Designing a minibinder for a Bradyrhizobium DUF2285 protein

A surface that mixes oily and charged side chains asks two things of a binder: it has to cover the nonpolar groups, and it has to leave nearby charges with either a partner or access to water. The site considered here, on a DUF2285 domain-containing protein from Bradyrhizobium, posed that problem. Valine, isoleucine, leucine and methionine lay alongside glutamate, aspartate and arginine, spread over helices and loops.

The target sequence was: MNRPPVDPDVADAAPNESAMTTYDEQHVVTYIRLLQAEGEGADWREVARIVLHIDPEREPERARTAYQSHLARAKWVTEQGRLLRGAGSK

The starting design, a 67-residue helical minibinder, was: SKSIEQVFREYEEFYPEEAAELRNFYNMLMRKLNGTSSPEKRQQRKAAIQPIYNSMTRLVREARAAQ

Predicted structure:
């Protein structure tokens, strides 16, 4: 299959930019899956394994960093960051 | 430009499972933001939808180019 991936590889850390990036547009599905898993109370180690494709037993610090940064980015990209920004910021 | 519902239908043609996931999340966003009429809240709704729309539009374009 030559279809472009909807689940591309993730960087070790998500962007920490004040604006949307190309990386963010490529990882919208990743971000949504992270938000849904958090809302279901999933164990972050299993989320890193299943959603981010990083083995938390083999690479525990990489998995933790990727999970924390991408979850924070997901909140910023979708609603929670924009809601804070729209509530009184430029 | 295409409505978000038309983009969902095109995206679903290539990515049916992911379309179901995005549609569920989109519906949750709309319920959360529904019922506001303030200009600020309408802009928040638009800004929250835009990444979803852009991602689907890009992937449909790329999938069609790869056929």
């Amino acid at each position: 299959m030559n279809r472009p991936p909807v689940d591309p590889d993730v960087a070790d850390a998500a962007p920490n930019e004040s604006a949307m990036t190309t990386y963010d547009e490529q990882h919208v599905v990743t971000y949504i899956r992270l938000l849904q898993a958090e809302g279901e109370g999933a164990d972050w180690r299993e989320v890193a394994r299943i959603v981010l494709h990083i083995d938390p037993e083999r690479e525990p610090e990489r998995a933790r960093t990727a999970y924390q940064s991408h979850l924070a980015r997901a909140k910023w990209v979708t609603e929670q960051g924009r809601l804070l920004r729209g509530a009184g910021s430029k | 430009s295409k409505s978000i519902e038309q983009v969902f239908r095109e995206y679903e043609e290539f990515y049916p499972e992911e379309a179901a996931e995005l549609r569920n999340f989109y519906n949750m966003l709309m319920r959360k933001l529904n019922g506001t009429s303030s200009p600020e809240k309408r802009q928040q709704r638009k800004a929250a939808i835009q990444p979803i729309y852009n991602s689907m539009t890009r992937l449909v374009r790329e999938a069609r180019a790869a056929q």

All structures and changes in binding described here were predicted by computation, and none was checked by measurement. Each variant was made from the best design so far, called the baseline, and ranked against it.

In the starting model, the binder's loop residue Tyr15 and its helix 2 residue Glu18 lay against target Val6. Further along helix 2, Glu21 formed a salt bridge with target Arg33, Leu22 met target Val29, and Phe25 rested on target Ile32 and Thr78. On the binder's helix 3, Ala47 touched target Arg82, Pro51 met target Met20 and Val77, and Leu59 reached target Pro5. Binder Ser55 sat against target Val28 and hydrogen-bonded to the backbone of target Glu25.

Predicted engagement of the target by the Tyr15Arg variant waned sharply. The tyrosine in the binder's loop had covered target Val6, and with arginine there the complex could not be modelled reliably. An aromatic ring offers a valine a broad nonpolar face, which a flexible, charged side chain probably could not replace.

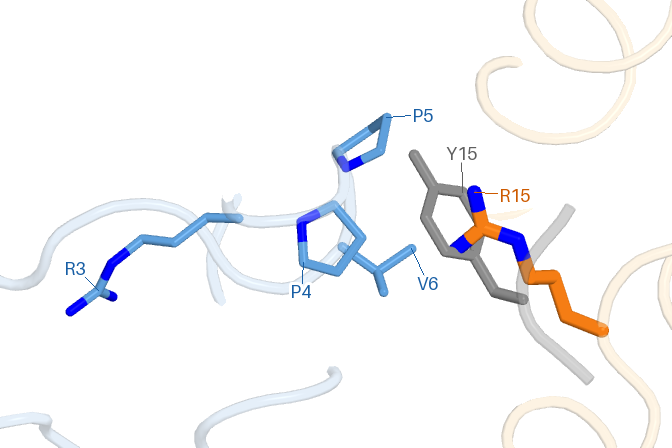
The binder's Tyr15Arg mutation, with the old side chain in gray, the new one in orange, and target Arg3, Pro4, Pro5 and Val6 in blue. The close-ups each come from a single predicted structure, whose polar contacts are dashed; the text counts only contacts that most of the models share.

In the calculations, Glu18Tyr together with Leu59Phe appeared to compromise binding severely. Glu18 on helix 2 and Leu59 on helix 3 had met the same target loop, at Val6 and Pro5 respectively, and the variant had no dependable placement. The aromatic rings may have been too bulky there, but neither mutation could be blamed separately.

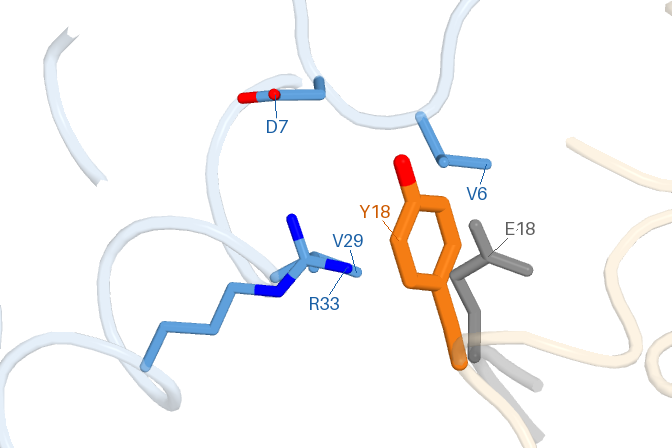
Glu18Tyr, with the variant laid onto the earlier design's pose, near target Val6, Asp7, Val29 and Arg33.

Taken as a pair, Leu22Ile and Gln44Gly appeared to favor binding in the model. On helix 2, isoleucine kept the leucine's contact with target Val29 and also reached target Ile32. On helix 3, Gln44 had only grazed target Arg82 and Gly86, and glycine made no lasting contact. A better fit of the branched isoleucine against the nonpolar patch was a plausible cause, though the mutations were not tested apart. Both were carried into the new baseline.

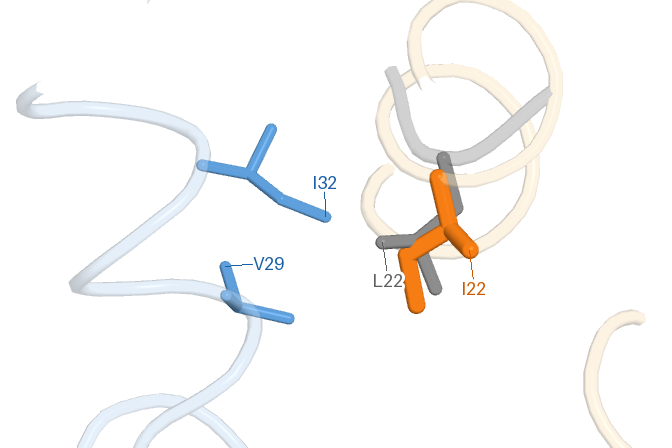
Leu22Ile beside target Val29 and Ile32.

The Leu59Glu variant, set against that baseline, was predicted to be a far weaker binder. Leu59 on helix 3 had been lying against both Pro5 and Val6 of the target, and glutamate left the binding arrangement uncertain. A carboxylate is costly to pull out of water, and those nonpolar side chains presumably offered nothing in return.

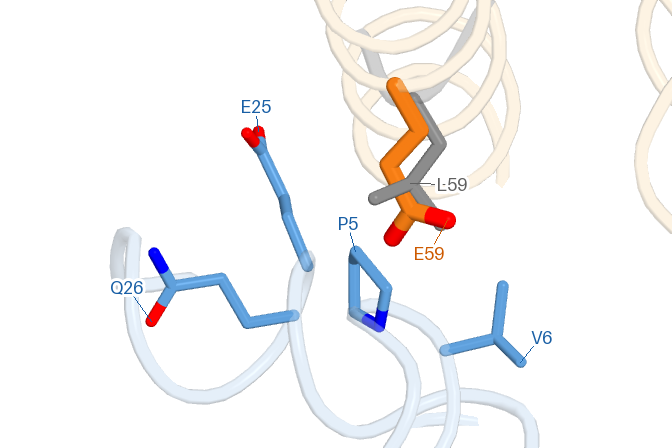
Leu59Glu, superimposed on the earlier design's pose, with target Pro5, Val6, Glu25 and Gln26.

The computed outcome for Ala47Tyr, compared with the baseline, was a large loss. This helix 3 alanine no longer had a consistent target contact in the baseline, yet the tyrosine variant gave no trustworthy complex. Lost contacts did not explain the result, though a large ring may have crowded the approach to the target.

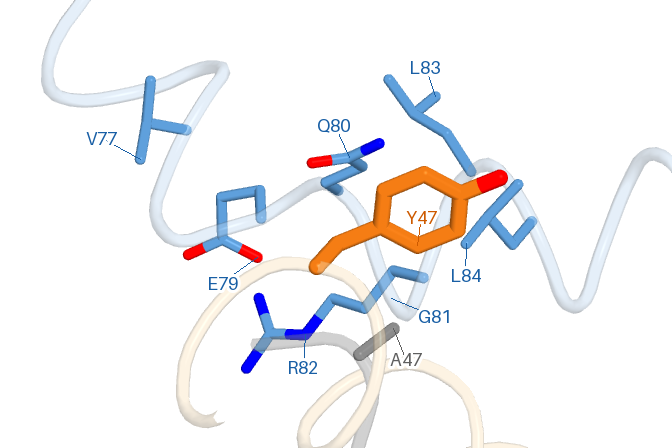
Ala47Tyr, overlaid on the earlier design's pose, near target Val77 and the stretch from Glu79 to Leu84.

Gly44Tyr greatly impaired predicted binding. The glycine on helix 3 had no regular partner on the target, and with tyrosine the binder could not be placed with confidence. Since both glutamine and glycine had allowed a modelled interface, the rigid bulk of the ring was a possible cause, but the contacts did not establish it.

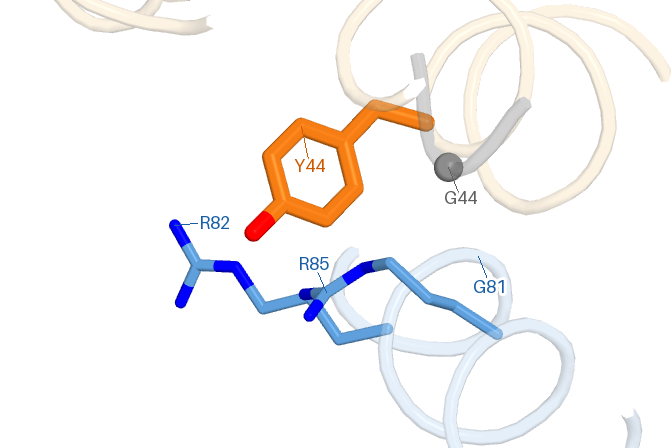
Gly44Tyr, laid onto the earlier design's pose, with target Gly81, Arg82 and Arg85.

Modelled engagement of the target by the Lys41Tyr variant fell steeply. Lys41, also on helix 3, had made no persistent target contact, and exchanging its flexible, charged chain for an aromatic one left no well-defined complex. The contacts offered no explanation.

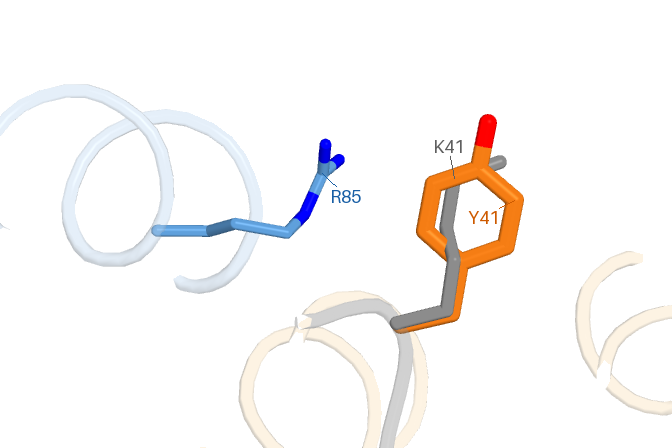
Lys41Tyr, superimposed on the earlier design's pose, near target Arg85.

According to the prediction, Glu21Arg appeared to compromise binding badly. The helix 2 glutamate had formed a salt bridge with target Arg33, and the variant had no reliable bound arrangement. Reversing the charge likely turned an attraction into a repulsion between arginines.

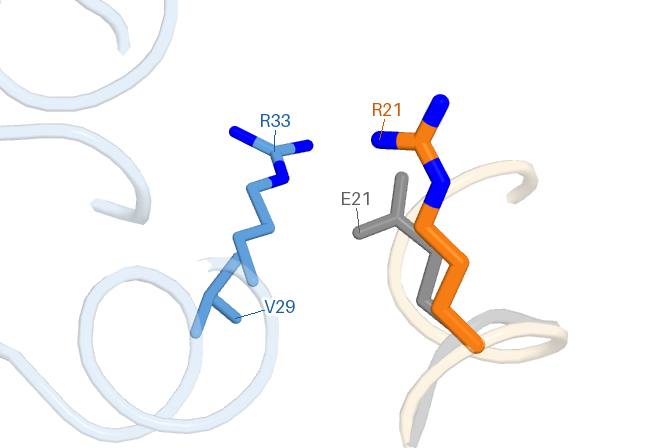
Glu21Arg, overlaid on the earlier design's pose, with target Val29 and Arg33.

Taken together, Phe25Trp and Ala47Leu appeared to disfavor binding in the model. Phe25 on helix 2 had nestled against target Ile32, Leu35 and Thr78, and tryptophan kept Ile32 and Thr78 but lost Leu35. Leu47 on helix 3, like the alanine before it, found no steady partner. Elsewhere, binder Tyr11 and Leu59 both lost touch with target Val6. The larger indole may have seated less well, although its effect could not be separated from the leucine's.

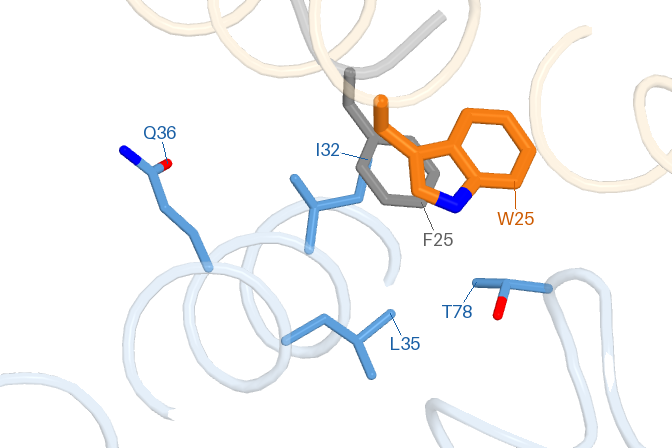
Phe25Trp among target Ile32, Leu35, Gln36 and Thr78.

The Lys32Arg variant, set against the baseline, was a weaker binder by prediction. The lysine on the binder's helix 2 had formed a salt bridge with target Glu79, which arginine only brushed. The binder also shifted, bringing its Tyr15 against target Arg3 while its Tyr11 left target Val6 and its Leu59 left target Pro5. Keeping the positive charge was not enough, which suggested that the length and shape of the side chain mattered too.

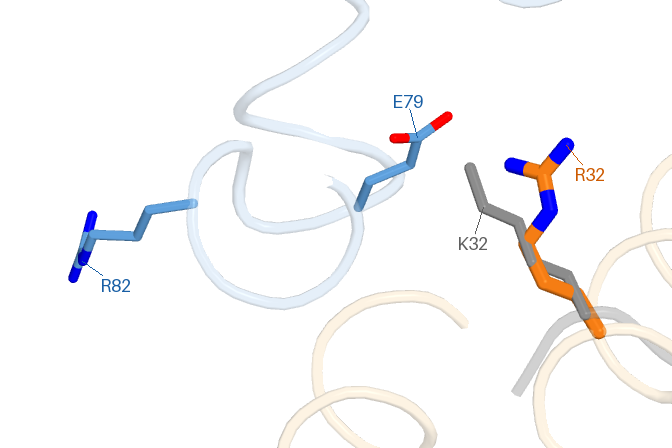
Lys32Arg beside target Glu79 and Arg82.

The predicted outcome for Arg45Ile, with the baseline as the point of comparison, was a large gain. Neither residue at this helix 3 position made sustained contact with the target. The binder nevertheless moved, so that its Glu21 lay against target Arg33 in addition to pairing with its charge, and its Ala48 met target Thr78. The benefit therefore seemed indirect, perhaps arising from a change in how the binder's helices sat together. Ile45 joined Ile22 and Gly44 in the baseline.

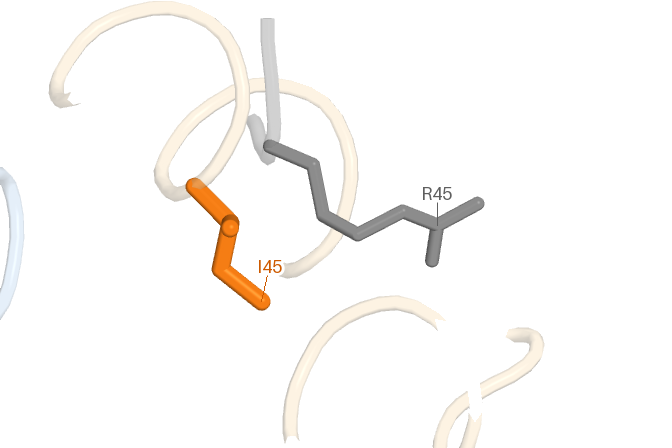
Arg45Ile on the binder, with no target residue close enough to be drawn.

Ile52Gln severely impaired computed binding. The isoleucine on helix 3 had made only glancing contact with target Val28, but with glutamine no convincing complex emerged. So light a contact hardly accounted for the loss. The nonpolar side chain may also have supported the binder's own fold in a way that a polar amide could not.

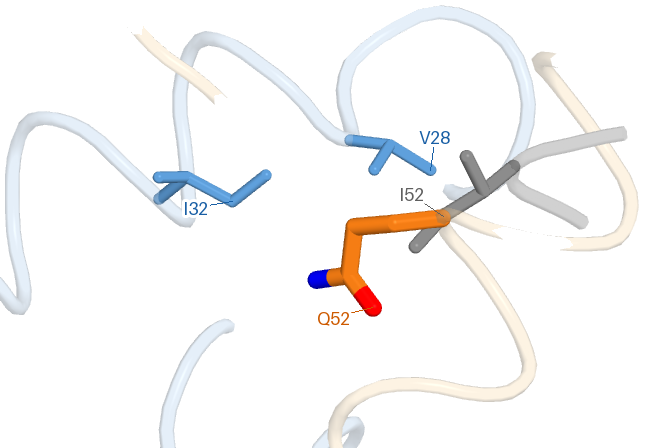
Ile52Gln near target Val28 and Ile32.

Expected engagement of the target by the Glu21Trp variant dropped sharply. Glu21 on helix 2 had both rested against target Arg33 and formed a salt bridge with it, whereas the tryptophan variant could not be positioned reliably. Tryptophan can stack with arginine, but this result and that of Glu21Arg together suggested that the position depended on a negative charge, a modest size, or both.

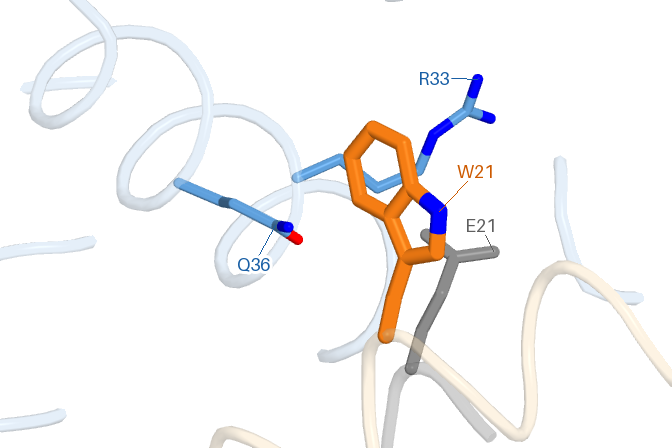
Glu21Trp beside target Arg33 and Gln36.

In the calculations, Phe25Tyr combined with Ile52Gly appeared to compromise binding heavily. Binder Phe25 had covered target Ile32, Leu35 and Thr78, binder Ile52 had skimmed target Val28, and the variant's placement was unresolved. A hydroxyl may have been unwelcome in that largely nonpolar patch, or glycine may have loosened helix 3. The paired change could not distinguish these explanations.

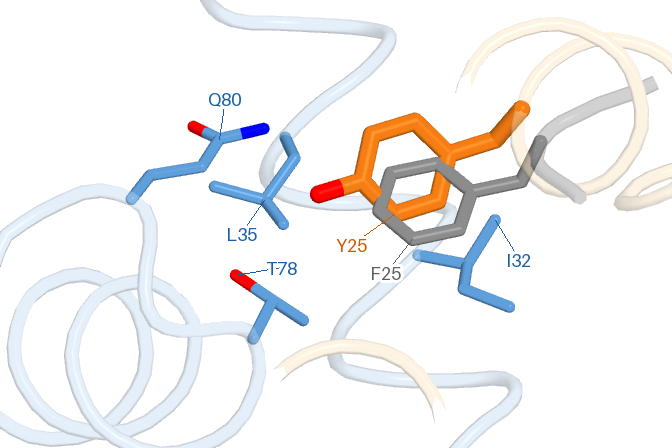
Phe25Tyr, with the variant laid onto the earlier design's pose, among target Ile32, Leu35, Thr78 and Gln80.

Taken on its own, Asn54Phe appeared to disfavor predicted binding strongly. The asparagine on helix 3 had hydrogen-bonded to target Glu25, which phenylalanine scarcely reached. Binder Glu21 also lost its close fit against target Arg33. A nonpolar ring with no hydrogen bond donor was probably a poor neighbor for the target's glutamate.

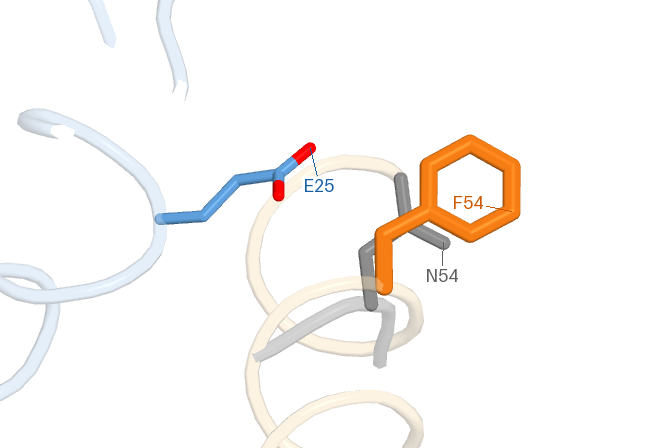
Asn54Phe next to target Glu25.

The Pro51Leu variant, set against the baseline, was predicted to be a stronger binder. Proline on helix 3 had touched target Met20 and Val77, and leucine kept both while extending to target Asp24, Glu25 and Val28. The longer side chain likely filled the space more fully, and leucine also suits a helix better than proline does. Binder Asn54 lost its hydrogen bond to target Glu25, so that bond was evidently not essential in this setting. The mutation was kept.

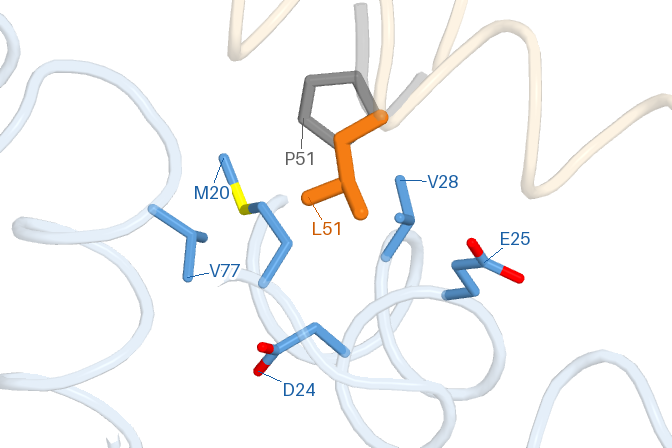
Pro51Leu among target Met20, Asp24, Glu25, Val28 and Val77.

That variant was the best design overall, carrying Leu22Ile, Gln44Gly, Arg45Ile and Pro51Leu. It ranked far above the start in predicted binding, and its interface was modelled with confidence.

Its sequence was: SKSIEQVFREYEEFYPEEAAEIRNFYNMLMRKLNGTSSPEKRQGIKAAIQLIYNSMTRLVREARAAQ

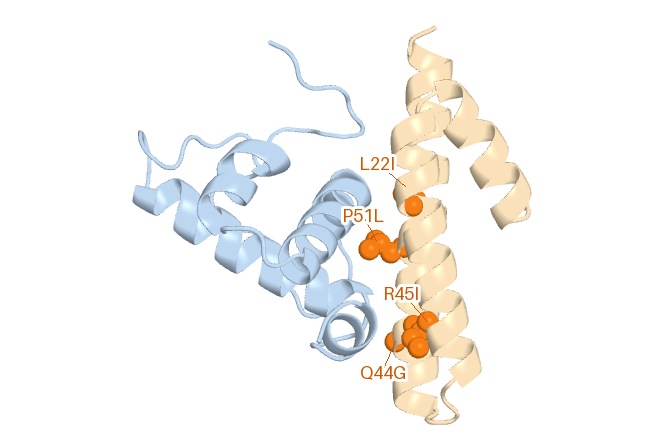
The whole final complex, with the target in pale blue, the binder in pale orange, and the side chains that differ from the start as orange spheres.

The predictions favored a binder with well-fitted nonpolar side chains at the center of the interface. On helix 2, that meant Ile22 against target Val29 and Ile32, and Phe25 against target Ile32, Leu35 and Thr78, although both positions were only ever changed alongside another. On helix 3, it meant leucine over proline at position 51, spanning target Met20, Val28 and Val77, with Ala48 against target Thr78. At the target's Pro5 and Val6 loop, the models preferred the binder's aromatic Tyr15 and aliphatic Leu59 to charged replacements.

Around that center, the predictions favored polar partners for polar groups. Binder Glu21 paired with target Arg33, joined in the final model by Glu18. Binder Asn54 stayed beside target Glu25, and binder Ser55 hydrogen-bonded to that glutamate's backbone. Isoleucine was preferred at binder positions 45 and 52 despite little or no direct contact, and lysine did better than arginine at binder position 32. The changes to avoid in the binder, by these predictions, were charges at positions 15 and 59, loss of the acid at 21, a polar residue at 52, and bulky aromatic rings at 41, 44, 47 and 54.